Designing a nanobody against an LpdD-like protein

The site on this target, an LpdD-like chaperone-like domain-containing protein from Alphaproteobacteria, is largely helical and crowded with charged and polar side chains. Exposed hydrophobic surface is scarce, so a binder has to repay the cost of displacing water from groups that are comfortable in it.

Target sequence: MKPNMPPENTPAILPRTYVRADDEGYTVEAEAVCIGNDVLIFIWGGERPHIGAVAAAQPRPSLADANARGATASVLTYLGHKEDEVVKQVSETIAAALDRNVVVTAGIHWDNLDKKAIETIRVRVSKLTQTLIDKLRKQGIGT

Starting nanobody (VHH): DVQLVESGGGLVQPGGSLRLSCAASESFSSLGFMAWYRQGPGEQRELVAVISSSGATDYADSVKGRFTISRDNAKNMVYLLMSNLRPEDTAVYYCNRIAGEPWGQGTQVTVSS

All structures and binding outcomes here are computed predictions, not experimental findings. Residues are numbered sequentially along each chain, without an antibody scheme. Every edit is made in the binder, on the running best.

1. The binder's Ile98, in CDR3, rests against target Ser126 and Gln130. Does I98L help or hurt binding? Result: It hurts predicted binding badly, and the starting design stays. The variant cannot be placed reliably on the target. Leucine is the same size but branches farther from the backbone, so shape probably matters in this arrangement.

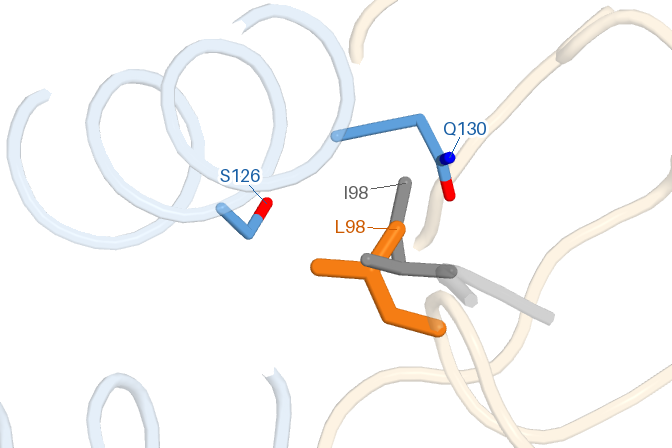
I98L beside target Ser126 and Gln130, with the old side chain gray, the new one orange and target residues blue. The close-ups each come from a single predicted structure, whose polar contacts are dashed; the description keeps to bonds found in a majority of the models.

2. In CDR2, the binder's Val50 touches target Val123, and the backbone of its Tyr59 hydrogen-bonds to target Lys127. Is V50L with Y59W bad news for binding? Result: Yes, predicted binding is far worse, and both edits are dropped. No dependable pose emerges. The larger side chains may crowd the interface, though neither can be blamed separately.

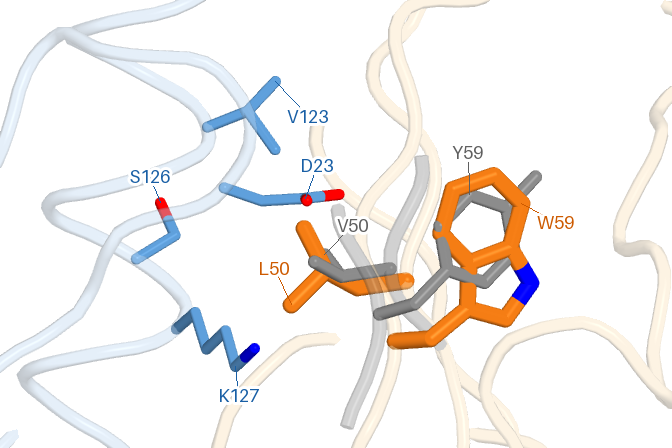
V50L and Y59W with target Asp23, Val123, Ser126 and Lys127.

3. The binder's Phe33, in CDR1, lies against target Arg122, Val123 and Ser126. Following F33N, how does the binder compare with the running best? Result: It is predicted to bind far worse, and Phe33 stays. Its position on the target becomes uncertain. A small polar amide is probably a poor cover for the valine and the hydrocarbon stem of the arginine.

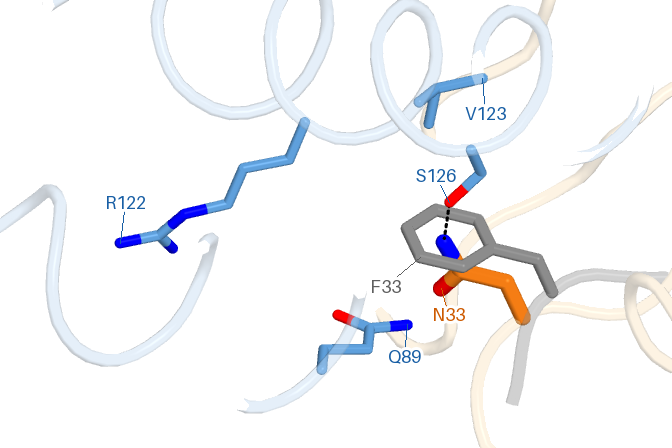
F33N with target Gln89, Arg122, Val123 and Ser126.

4. In CDR2, the binder's Ser54 touches and hydrogen-bonds to target Glu119, while its Ala56 meets target Glu119 and Val123. How do S54I and A56V together affect binding? Result: The variant is predicted to outperform the running best and replaces it. Ile54 gives up the hydrogen bond but still lies against Glu119, Val56 adds target Thr120 to the existing contacts, and the binder's Ser52 now also presses on Glu119. Burying more of the helix likely outweighs one exposed hydrogen bond, although the credit belongs to the pair.

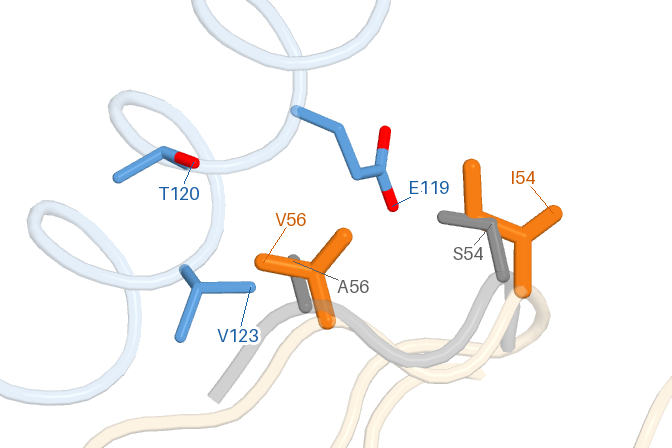
S54I and A56V with target Glu119, Thr120 and Val123.

5. The binder's Glu101, in CDR3, forms a salt bridge with target Arg137. Is the E101P variant worth pursuing? Result: No, it is predicted to bind far worse. There is no trustworthy pose. Proline removes the charge and restricts the backbone, and either could unsettle the loop.

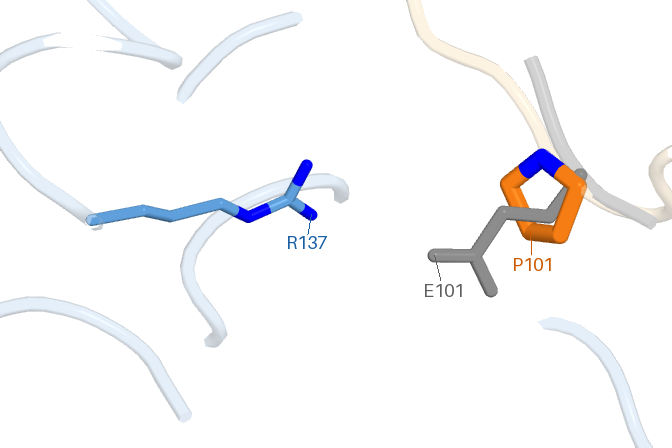
E101P, laid onto the earlier design's pose, with target Arg137.

6. The binder's Thr57, in CDR2, only grazes target Val123, and its Ile98 still meets target Ser126 and Gln130. Do T57M and I98L together help or hurt? Result: They hurt greatly in the prediction and are discarded. The complex has no well-defined arrangement. I98L alone was already damaging, so this says little about methionine at 57.

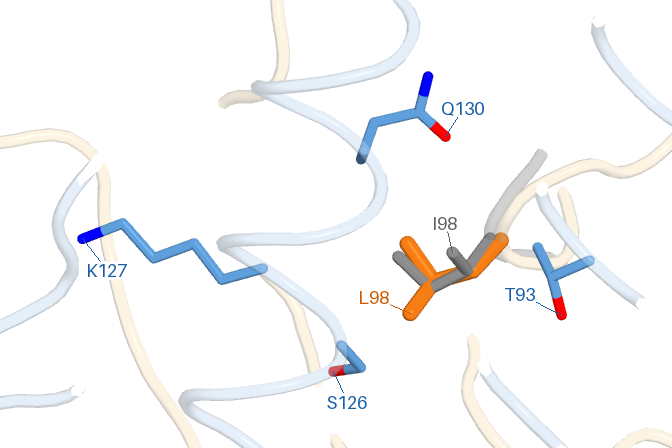
I98L, laid onto the earlier design's pose, with target Thr93, Ser126, Lys127 and Gln130.

7. In CDR2, the binder's Ser52 touches and hydrogen-bonds to target Glu119, which its Ser53 just brushes. Is S52H with S53N bad news? Result: Yes, the computed binding is much poorer, and both serines stay. The variant finds no convincing placement. Histidine may be too bulky so close to the helix, but the edits are not separated.

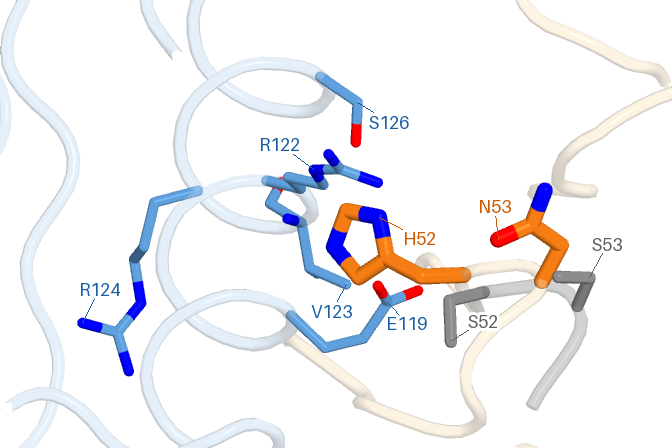
S52H and S53N, laid onto the earlier design's pose, with target Glu119, Arg122, Val123, Arg124 and Ser126.

8. The binder's Ile98 continues to lean on target Ser126 and Gln130. Following I98V, how does the binder compare? Result: It is expected to bind far worse, so Ile98 stays. Again no pose is reliable. Valine keeps the branching but is one carbon shorter, suggesting that isoleucine's reach also matters while it faces these two residues.

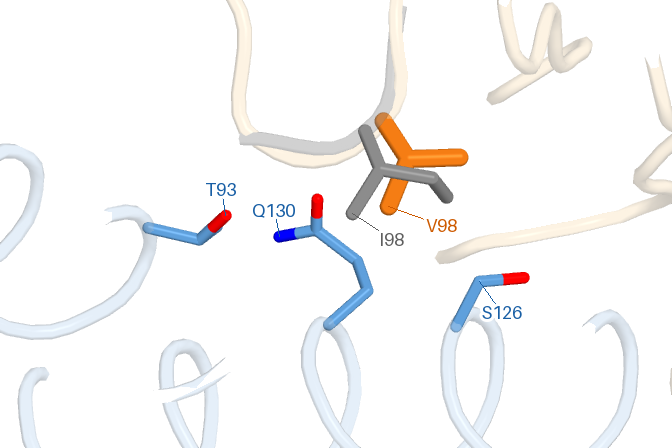
I98V, laid onto the earlier design's pose, with target Thr93, Ser126 and Gln130.

9. The binder's Phe33 spans target Arg122, Val123 and Ser126. How does F33I affect binding? Result: The variant is predicted to outperform the running best and takes its place. Ile33 keeps Arg122 and Val123 but lets go of Ser126. Elsewhere, the binder's Ser52 loses its hydrogen bond to target Glu119, and its Asp1 is no longer near the like charge of target Asp65. A smaller side chain that remains hydrophobic may let the binder settle more comfortably.

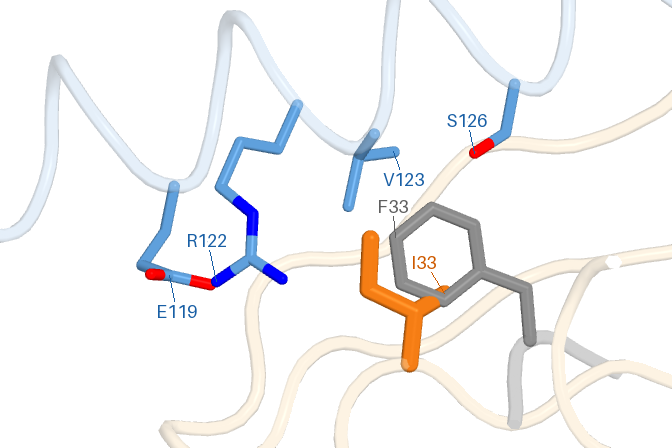
F33I with target Glu119, Arg122, Val123 and Ser126.

10. The binder's Asp58, in CDR2, touches target Val123 and Lys127 and forms salt bridges with Arg124 and Lys127, though it sits near the target's negative Asp23. Its Ala99, in CDR3, skims target Gln89 and Thr93. Is D58S with A99G worth pursuing? Result: No, predicted binding is worse. Ser58 hydrogen-bonds to Asp23 and the Gly99 backbone to target Gln130, but the salt bridges vanish and the binder's Leu47 stops resting on Gln130. Losing the charge pairs is a plausible cause, though glycine could also loosen CDR3.

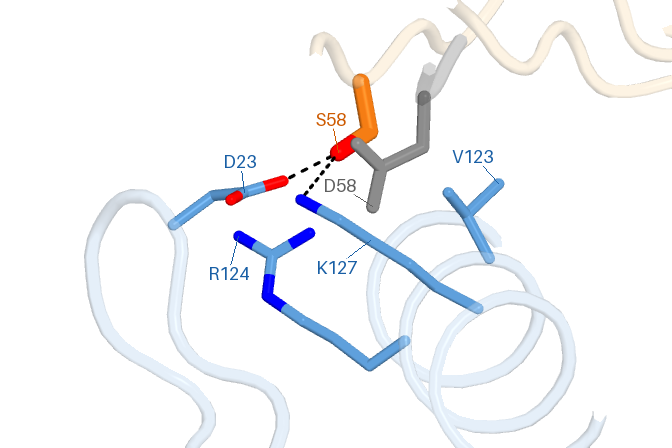
D58S with target Asp23, Val123, Arg124 and Lys127.

11. The binder's Val50 sits against target Val123. Does V50W help or hurt? Result: It hurts predicted binding severely, and Val50 stays. The variant cannot be positioned with confidence. Together with the earlier variant carrying leucine here, this suggests little room for anything larger than valine.

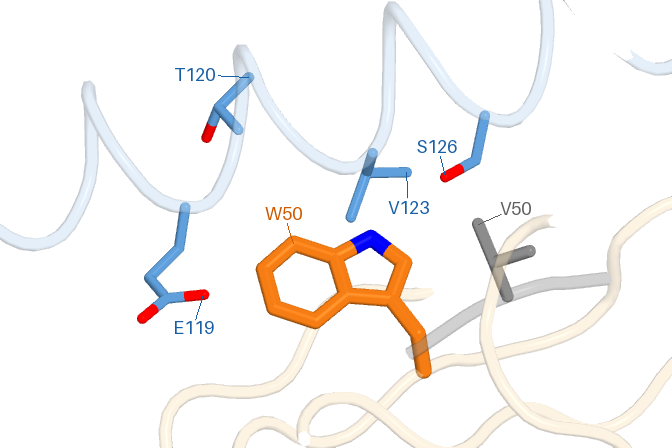
V50W with target Glu119, Thr120, Val123 and Ser126.

12. The binder's Ile33 contacts target Arg122 and Val123. Is I33L bad news? Result: No, it is good news in the prediction, and this variant becomes the running best. Leu33 keeps only Arg122, but other binder residues gain: Val50 reaches target Ser126, the Leu47 backbone hydrogen-bonds to target Gln130, and framework Gln44 meets target Thr143. The benefit seems to come from how leucine lets the whole binder sit.

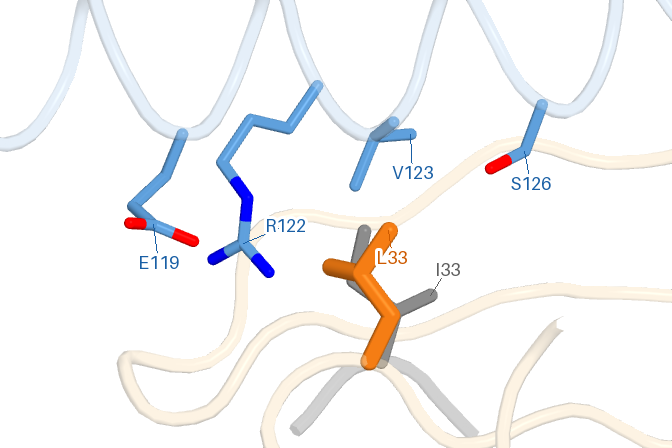
I33L with target Glu119, Arg122, Val123 and Ser126.

13. The binder's Asp58 now touches target Val123 and Lys127 and forms a salt bridge with the lysine. Following D58L, how does the binder compare? Result: It is predicted to bind far worse, so Asp58 stays. Leu58 lies against target Val123, Arg124 and Lys127 but cannot pair with their charges, and the recently gained contacts of the binder's Gln44 and Leu47 disappear. Its Glu46 does escape the like charge of target Asp134. As with serine, the outcome suggests that this basic patch needs an acidic partner.

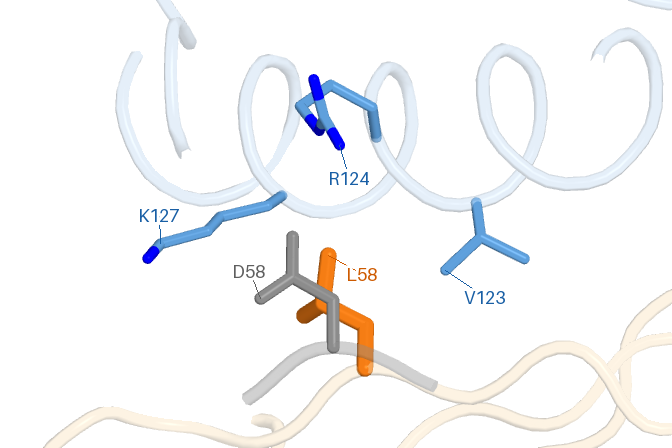
D58L with target Val123, Arg124 and Lys127.

14. In the running best, the binder's Glu101 forms a salt bridge with target Arg60 and a hydrogen bond with target Ser62. How does E101A affect binding? Result: The variant is predicted to underperform and is set aside. Ala101 holds no lasting contact with the target. Alanine lacks proline's backbone restriction, so the missing carboxylate probably matters in itself.

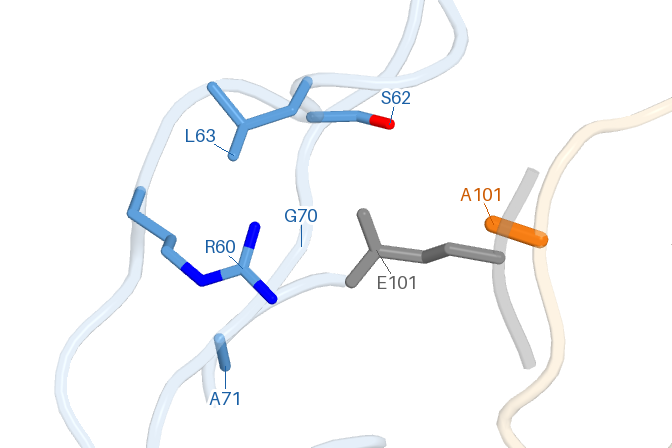
E101A with target Arg60, Ser62, Leu63, Gly70 and Ala71.

15. The binder's Tyr59 hydrogen-bonds through its backbone to target Lys127. Is Y59Q worth pursuing? Result: Not for binding, which is predicted to be about the same, so Tyr59 stays. Gln59 makes the same bond, which likely explains why the side chain matters little.

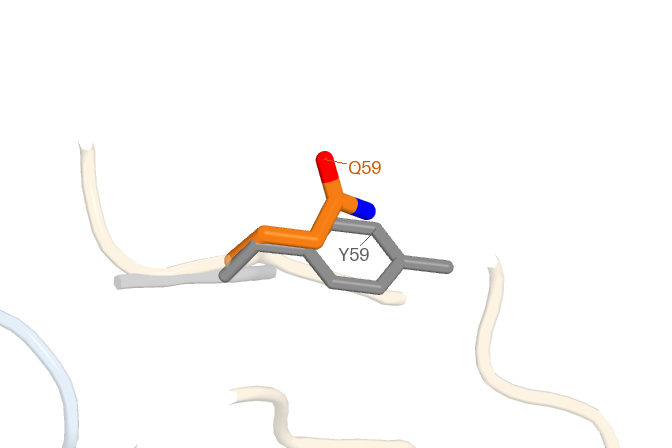
Y59Q, with no target residue near enough to be drawn.

16. The binder's Ser53 has no persistent target contact, and its Ile98 now rests on target Gln89. Do S53H and I98V together help or hurt? Result: Neither, as predicted binding is comparable, and the running best stands. His53 touches target Glu119, and Val98 keeps Gln89. Position 98 may tolerate valine now that it faces a different partner, or histidine may offset a loss.

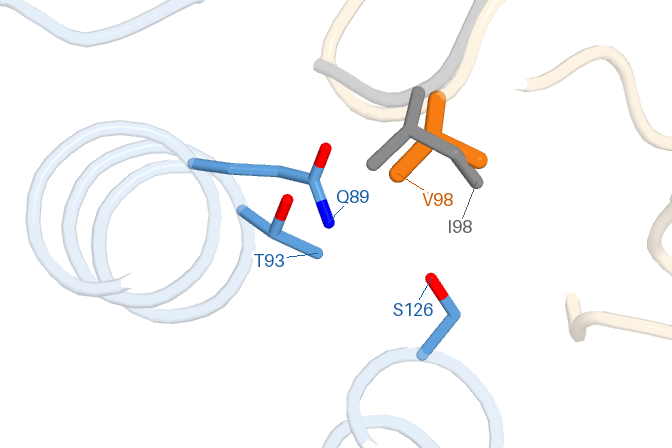
I98V with target Gln89, Thr93 and Ser126.

The best design overall is variant 12, which carries F33L, S54I and A56V relative to the start. It is predicted to bind far better than the starting nanobody, with a confidently modelled interface.

Final sequence: DVQLVESGGGLVQPGGSLRLSCAASESFSSLGLMAWYRQGPGEQRELVAVISSIGVTDYADSVKGRFTISRDNAKNMVYLLMSNLRPEDTAVYYCNRIAGEPWGQGTQVTVSS

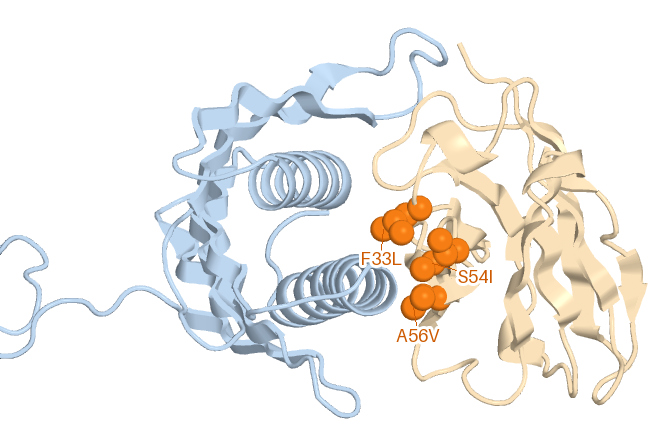
The final complex, with the target pale blue, the binder pale orange and side chains that differ from the start as orange spheres.

What does this target want from a binder? The predictions favor moderately sized aliphatic side chains along the target helix from Lys115 to Gln130. On the binder, that means leucine at 33 against target Arg122, valine at 50 against target Val123 and Ser126, and the pair Ile54 and Val56 covering target Lys115, Glu119, Thr120 and Val123. They also favor two acidic anchors, Asp58 for target Lys127 and Glu101 for target Arg60 and Ser62. Binder positions 47 and 59 supply backbone hydrogen bonds, and 59 accepts glutamine as well as tyrosine. Isoleucine is the safest choice at 98, where tolerance seems to depend on the pose. The predictions argue against a small polar residue at 33, bulk at 50, enlarging 52 and 53 together, and removing either anchor's charge.